Q: Which surface does this nanobody cover? The target is subunit 31 of Mediator, the RNA polymerase II transcription coactivator, from the leotiomyceta fungi.

Target sequence: MTTTTTPTRFELELEFVSMLASPTYLSYLASTKILQQPQFVAYLDYLQYWTRPPYVQYLVYPVATLHVLELLQREDFRKDILNPQVVSKLAEELLEGSKRRS

Starting nanobody: EVQLVESGGGLVQAGGSLRLSCAASGFTISDVVMTWYRQAPGKEREWVAAIIPDGKTYYADSVKGRFTISRDNSKNTVYLQMNSLKPEDTAVYYCNVLIVLRGWRLADYWGQGTQVTVSS

Backbone model:
């Protein structure tokens, strides 16, 4: 028996990782100070597994999602995203990246 | 219901060793980030170590080489092995978990802590 109302770790992480491509969500995370917490930084490192098959195949916007995951590994980026101008510039970059769908 | 119960604290002489345990319930420890923090009197809570689902471990510079975080998935328990203890390691040690919830929410839960006292 499989309960369809209880999400698996895979489903929860896919939903979460997909939201990282949203500049609005990143701005929200920055406002909560979670980006500075070591336990979250460790979690971001763990989420790097989305760069590899078969996990990457499930991403709707793989270029944008993986770009943000890579940027989030950098302390300077995690600090910079508190600045709304950086968020706006990121949004422009992600939109241009997402136009490439092959 | 998420619960974390730390144990293993006590009084130990400098240079000694202790192993802390964090028994978890309400979630599977191999699915999440488990973390140890500590708080000395009059100081802010300080991160100590983390273990992530794939088993990779991370340490604060102040404890590298002396402390080891590990887990036993069959007992749903995380450990902190503390060797070469110094008086500055005196603190209440807390277990922490970061859980991803539905709707991309993040929640952390904390245990009540276990006291470690290192005499000089």
């Amino acid at each position: 028996m499989t309960t369809t109302t209880t999400p698996t770790r895979f489903e929860l992480e896919l939903e979460f990782v997909s939201m990282l491509a949203s500049p609005t969500y990143l701005s929200y995370l920055a406002s909560t100070k979670i980006l500075q917490q070591p336990q979250f930084v460790a979690y971001l490192d763990y989420l790097q597994y989305w760069t590899r098959p078969p996990y990457v195949q499930y991403l709707v916007y793989p270029v944008a999602t993986l770009h943000v995951l890579e940027l989030l590994q950098r302390e300077d980026f995690r600090k910079d995203i508190l600045n709304p101008q950086v968020v706006s510039k990121l949004a422009e970059e992600l939109l241009e990246g997402s136009k490439r769908r092959s | 219901e998420v619960q974390l119960v730390e144990s293993g604290g006590g009084l130990v002489q400098a240079g000694g060793s202790l192993r802390l345990s964090c028994a978890a319930s309400g979630f599977t420890i191999s699915d999440v980030v488990m973390t140890w923090y500590r708080q000395a009197p009059g100081k802010e809570r300080e991160w100590v170590a983390a273990i992530i689902p794939d088993g990779k471990t991370y340490y604060a510079d102040s404890v590298k080489g002396r402390f080891t975080i590990s887990r036993d998935n069959s007992k749903n328990t995380v450990y902190l092995q503390m060797n070469s203890l110094k008086p500055e390691d005196t603190a209440v040690y807390y277990c922490n978990v970061l859980i991803v919830l539905r709707g991309w929410r993040l929640a952390d839960y904390w245990g009540q802590g276990t006291q470690v006292t290192v005499s000089s």

A: It covers a mostly helical face, with hydrophobic and aromatic target residues such as F16, F40, Y43 and Y46, and charged ones such as R9, E15 and D45. Numbering is sequential along each chain, with no antibody scheme. All structures and binding changes here are computed predictions, not observations.

Q: Each step edits the working design, the best binder so far. In CDR3, V100 packs against the target's L12, F16 and Y43. True or false: V100M weakens predicted binding.

A: True, by a large margin. No reliable pose emerges, so new contacts are unknown. Methionine may be too long for the space among those hydrophobic side chains.

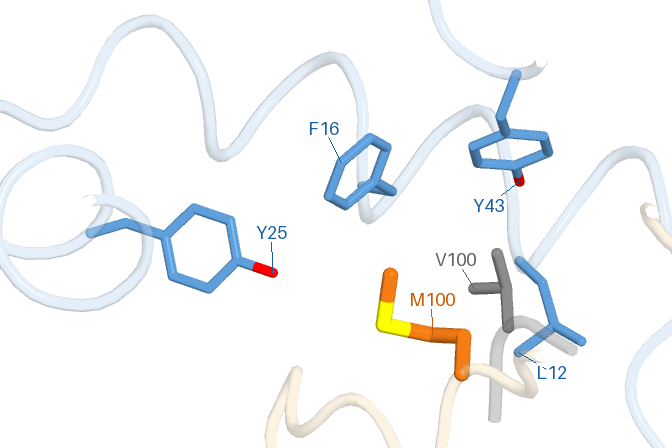
V100M near target L12, F16, Y25 and Y43, with the old side chain gray, the new one orange and target residues blue. In every panel, a dashed line is a polar contact in that particular model; the text follows the consensus of the predictions, so the two can differ.

Q: In CDR2, Y58 lies against the target's A42 and D45 and hydrogen-bonds to D45. After Y58N, does the binder hold on more or less avidly?

A: Less avidly, the model suggests, and its placement becomes uncertain. Asparagine can form hydrogen bonds, but is probably too short to replace tyrosine's contacts.

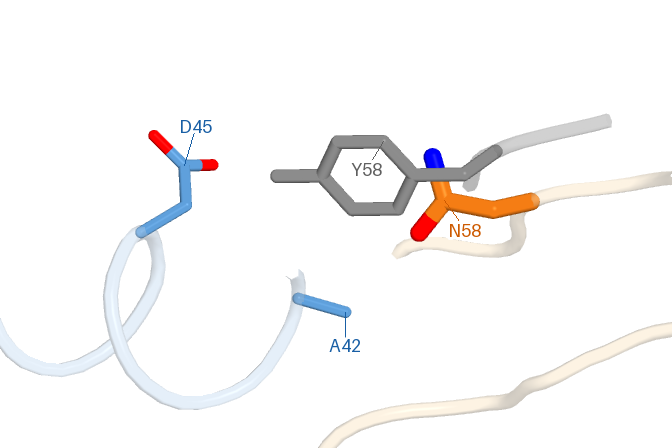
Y58N beside target A42 and D45.

Q: Nearby, the binder's K56 forms a salt bridge with target D45. How does the K56G variant compare with the working design?

A: It is predicted to bind about as well. Glycine makes no lasting contact with the target, so this salt bridge seems dispensable. The edit is not kept.

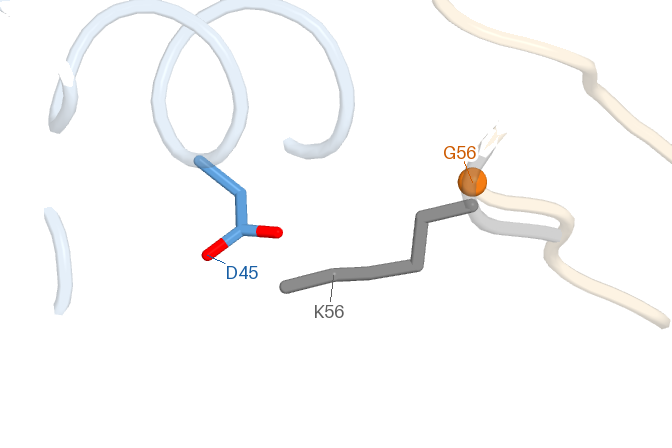
K56G with target D45.

Q: D54, also in CDR2, only grazes the target's Y46. Is D54G good or bad for binding?

A: Bad, in the prediction, with no dependable pose. Such a faint contact does not explain the loss. Glycine might loosen the loop.

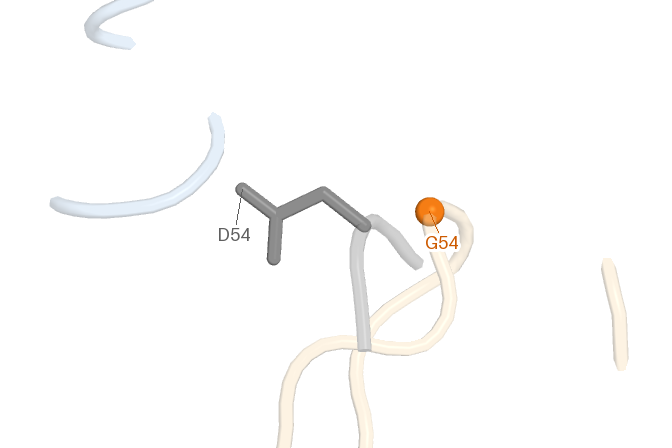
D54G, with no target residue close enough to draw.

Q: Back to the binder's V100, against target L12, F16 and Y43. True or false: V100S makes a weaker binder.

A: True, predicted binding falls, though less than with methionine, and the pose is uncertain. Serine is small and polar, a poor partner for these residues. Together the two edits suggest a site suited to a compact hydrophobic side chain.

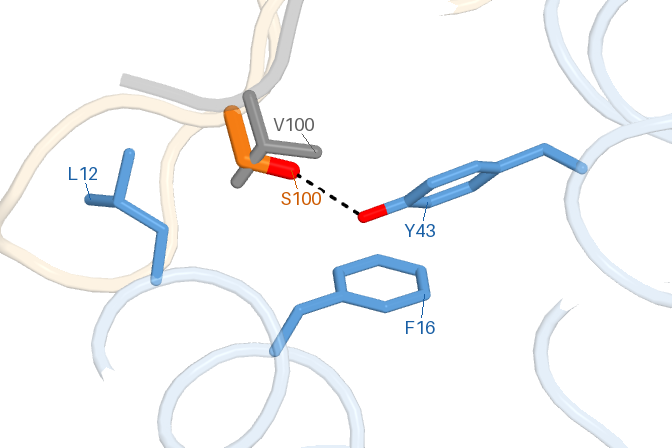
V100S among target L12, F16 and Y43.

Q: P53 in CDR2 rests on the target's Y46. Is binding more or less avid after P53M?

A: Less avid, by prediction, and the model cannot place the binder with confidence. Proline both stacks well on aromatic rings and restrains the backbone, and a flexible methionine may give up those benefits.

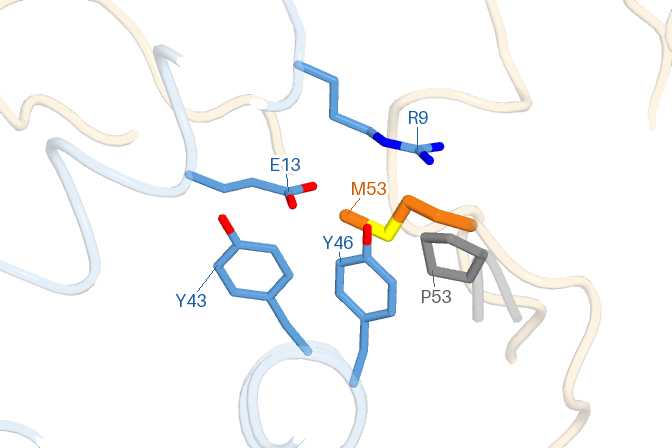
P53M near target R9, E13, Y43 and Y46.

Q: The binder's Y58 still touches target A42 and hydrogen-bonds to D45. Describe how the Y58K variant binds compared with the working design.

A: More tightly, the model predicts, so Y58K is carried forward. Lysine packs against both residues and forms a salt bridge with D45. Meanwhile, the binder's K56 loses its bridge to D45, and its W104 loses contact with target F16. Lysine probably offers the reach asparagine lacks, plus a complementary charge.

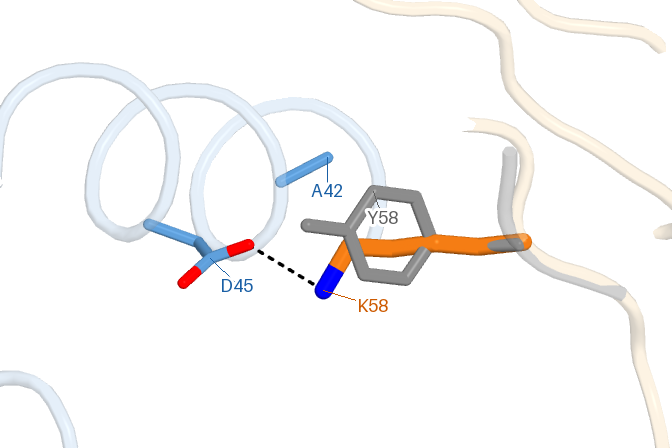
Y58K beside target A42 and D45.

Q: L98 in CDR3 packs against the target's Q39 and F40. Good or bad for binding: L98F?

A: Bad, as computed. Phenylalanine touches target I34, F40 and Y43 but leaves Q39. The binder's K56 regains its bridge to D45, while its L106 loses F40. The larger ring may crowd a neighbor off the hydrophobic patch they share.

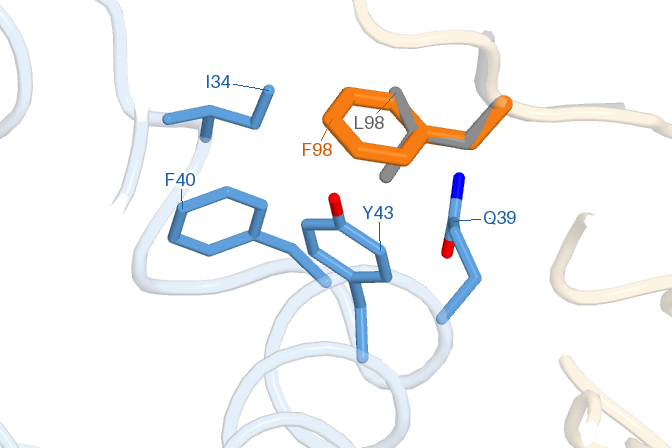
L98F among target I34, Q39, F40 and Y43.

Q: In CDR1, D31 packs against the target's R9 and forms a salt bridge with it. True or false: D31N weakens binding.

A: True, according to the model. Asparagine hardly reaches R9. It is almost the same shape as aspartate, so the missing negative charge is the likely cause.

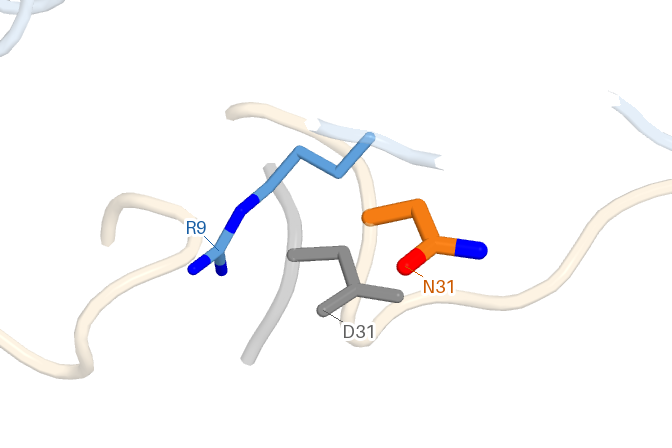
D31N with target R9.

Q: L106 in CDR3 sits against target F16 and F40. After L106R, does the binder bind more or less avidly?

A: Far less avidly, the prediction says, and no credible pose remains. Arginine would bring a charge into an aromatic patch, where shedding its surrounding water is probably costly.

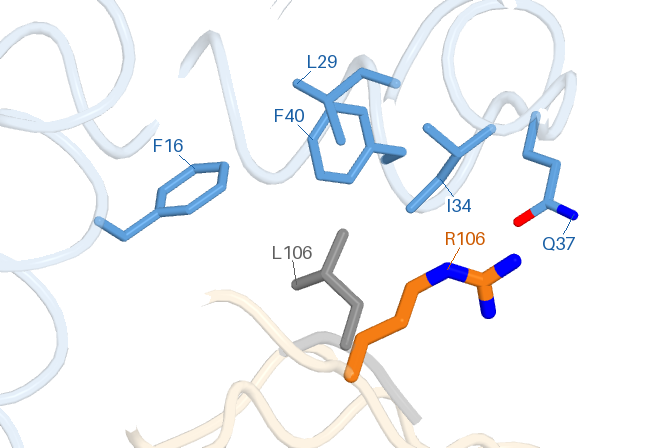
L106R near target F16, L29, I34, Q37 and F40.

Q: Return to the binder's D31, paired with target R9. How does D31Y compare with the working design?

A: It is expected to bind more weakly. Tyrosine packs against R9 but cannot form the salt bridge. Elsewhere, binder K56 regains its bridge to target D45, and binder R102 loses one to target E15. As with asparagine, a neutral side chain seems a poorer match for R9.

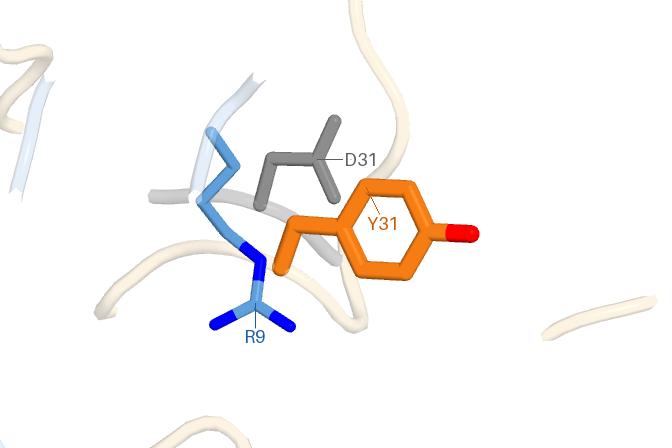
D31Y with target R9.

Q: The binder's K58 packs against target A42 and D45, with a salt bridge to D45. Is K58W good or bad for binding?

A: Very bad, by prediction, leaving the pose unresolved. Tryptophan removes the charge and adds bulk. Of the four residues seen here, lysine does best, probably because it is long, slender and positive.

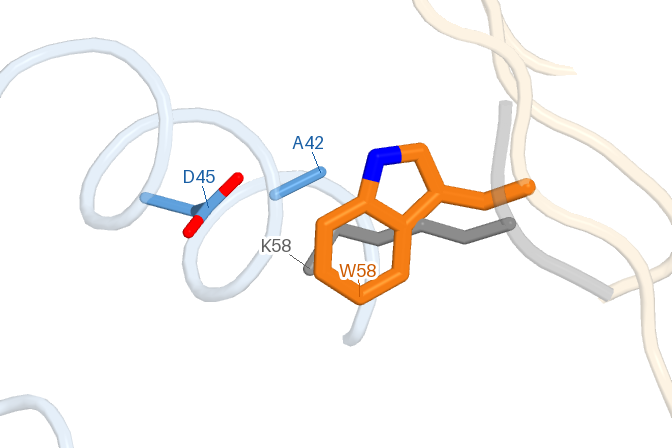
K58W beside target A42 and D45.

Q: W104 in CDR3 packs against target E15, M19 and Y25, and its backbone hydrogen-bonds to Y25. True or false: W104G makes a weaker binder.

A: False. Predicted binding becomes far stronger, and W104G joins the working design. Only the backbone bond to Y25 remains, so the contacts do not explain the gain. Perhaps glycine lets the loop adopt a shape that is strained with tryptophan.

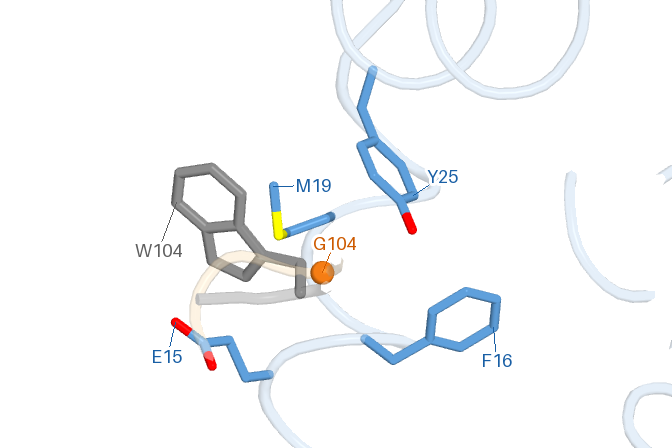
W104G near target E15, F16, M19 and Y25.

Q: The binder's P53 now touches target R9 as well as Y46. More or less avid after P53W?

A: Much less avid, in the model. Tryptophan keeps both contacts, reaches target Y49 and hydrogen-bonds to Y46, but binder L98 loses target Q39. Extra contacts need not mean a better fit. As with methionine, proline's compact rigidity is probably missed, and the bulk may shift the binder.

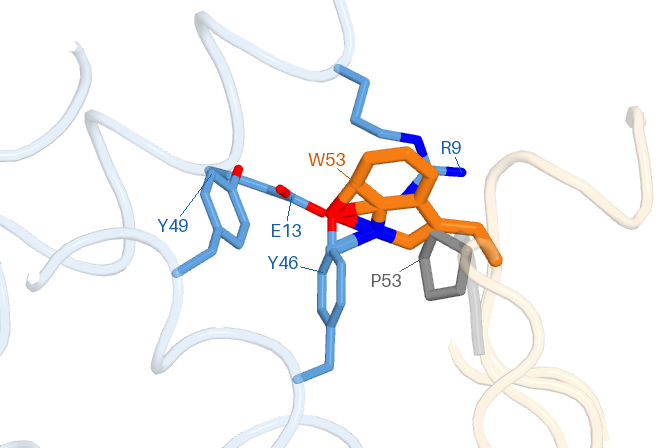
P53W near target R9, E13, Y46 and Y49.

Q: S30 in CDR1 hydrogen-bonds through its backbone to the target's R9. Describe how S30T binds relative to the working design.

A: About equally well, as predicted, so serine stays. Threonine keeps the same bond, which presumably depends little on the side chain.

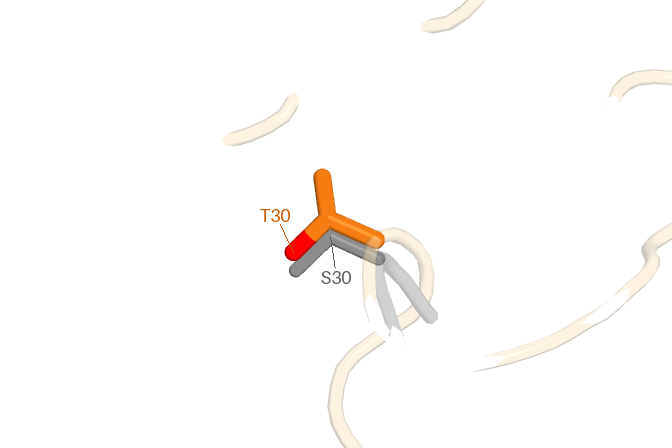
S30T, with no target residue near enough to be shown.

Q: G103 in CDR3 makes a backbone hydrogen bond to target E15. Good or bad for binding: G103A?

A: Neither, by the model's estimate, and the edit is not adopted. The bond persists, and binder R102 gains contact with target L12. There appears to be room for a methyl group but little benefit from it.

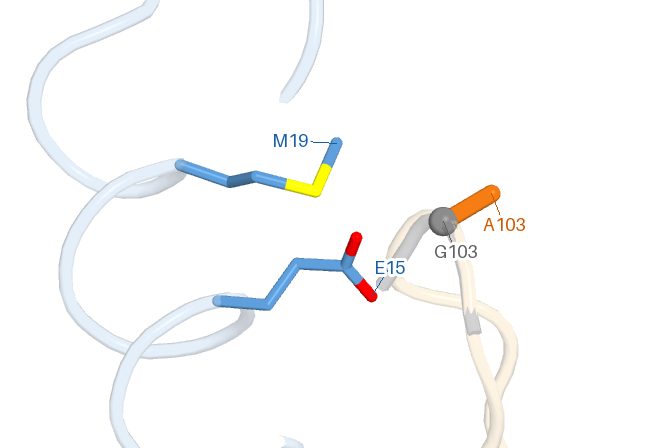
G103A beside target E15 and M19.

Q: I52 in CDR2 packs against the target's A42 and Y46. True or false: I52Q weakens binding.

A: False, predicted binding strengthens, and I52Q is kept. Glutamine still packs against Y46 and adds hydrogen bonds to target D45 and the backbone of A42. Binder V33 gains contact with A42, and binder K56 bridges to D45 again. The amide probably satisfies polar groups that isoleucine cannot.

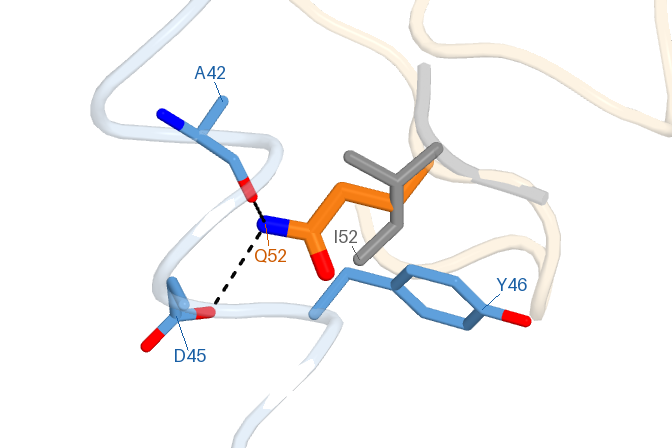
I52Q with target A42, D45 and Y46.

Q: V33 in CDR1 lies against target A42 and Y43. After V33P, is binding more or less avid?

A: Less avid, the model indicates. Proline keeps Y43 but trades A42 for target Y46. The backbone bond to target R9 passes from binder S30 to D31, which stops packing against R9. The binder's Y37 shifts its hydrogen bond to the backbone of target Q39, and its D108 gains contact with Q39. These scattered changes suggest that proline distorts the backbone and reseats the binder.

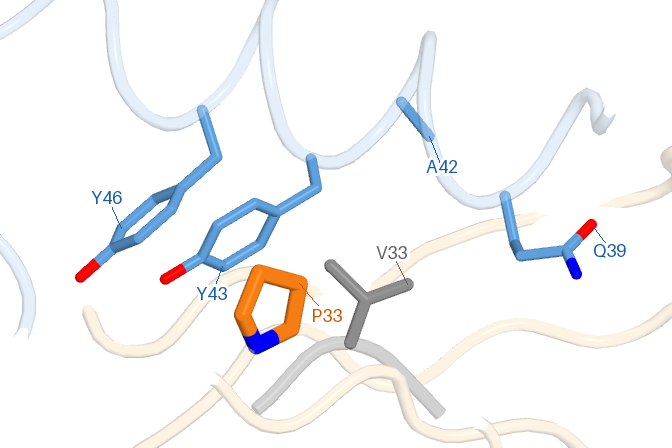
V33P near target Q39, A42, Y43 and Y46.

Q: The binder's G103 still has its backbone bond to target E15. With Q52 now in place, how does G103A compare with the working design?

A: Predicted binding is again about the same, so glycine stays. The bond holds and binder R102 again touches target L12, suggesting that the methyl group still matters little.

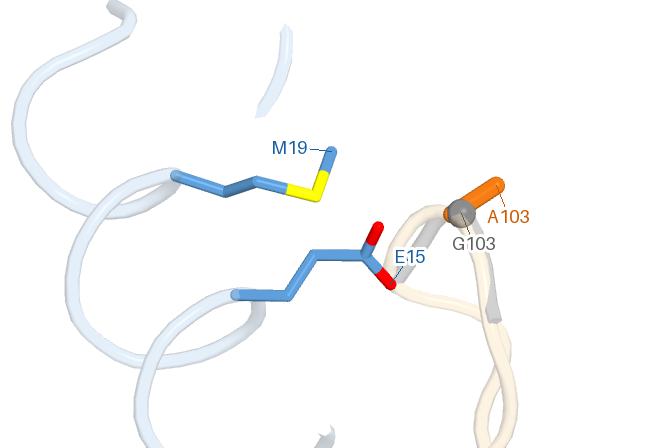
G103A near target E15 and M19, in the design carrying Q52.

Q: Which design is best overall?

A: The one carrying Y58K, W104G and I52Q. It is predicted to bind far better than the starting nanobody, with a confidently modelled interface.

Final sequence: EVQLVESGGGLVQAGGSLRLSCAASGFTISDVVMTWYRQAPGKEREWVAAIQPDGKTKYADSVKGRFTISRDNSKNTVYLQMNSLKPEDTAVYYCNVLIVLRGGRLADYWGQGTQVTVSS

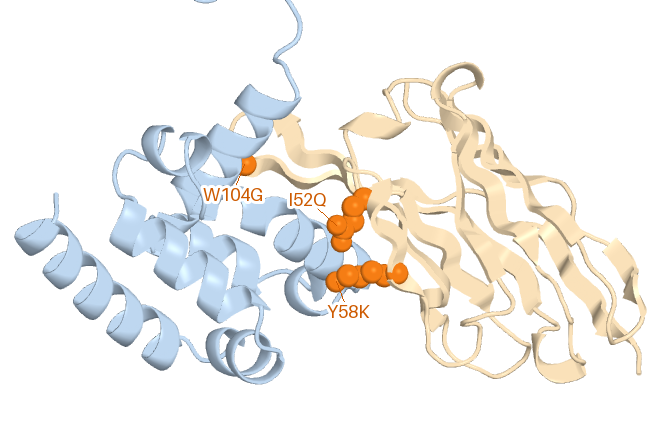
The whole final complex, with the target pale blue, the binder pale orange and the side chains that differ from the start as orange spheres.

Q: What does this target want from a binder?

A: The predictions favor modest aliphatic side chains, the binder's L98, V100 and L106, over the target's F16, F40 and Y43. Larger, polar or charged replacements tried there all fare worse.

Around target D45, they favor a long positive side chain at binder position 58 and a hydrogen-bonding glutamine at 52, while K56 seems optional. Facing target R9, they favor aspartate at binder position 31, although its salt bridge is absent from the final model.

Elsewhere in the binder, they favor glycine over tryptophan at 104, and keeping V33, P53 and D54. Positions 30 and 103, which bond through the backbone, tolerate the small changes tried. The main things to avoid are a charge at 106, extra length at 100, and tryptophan at 53 or 58.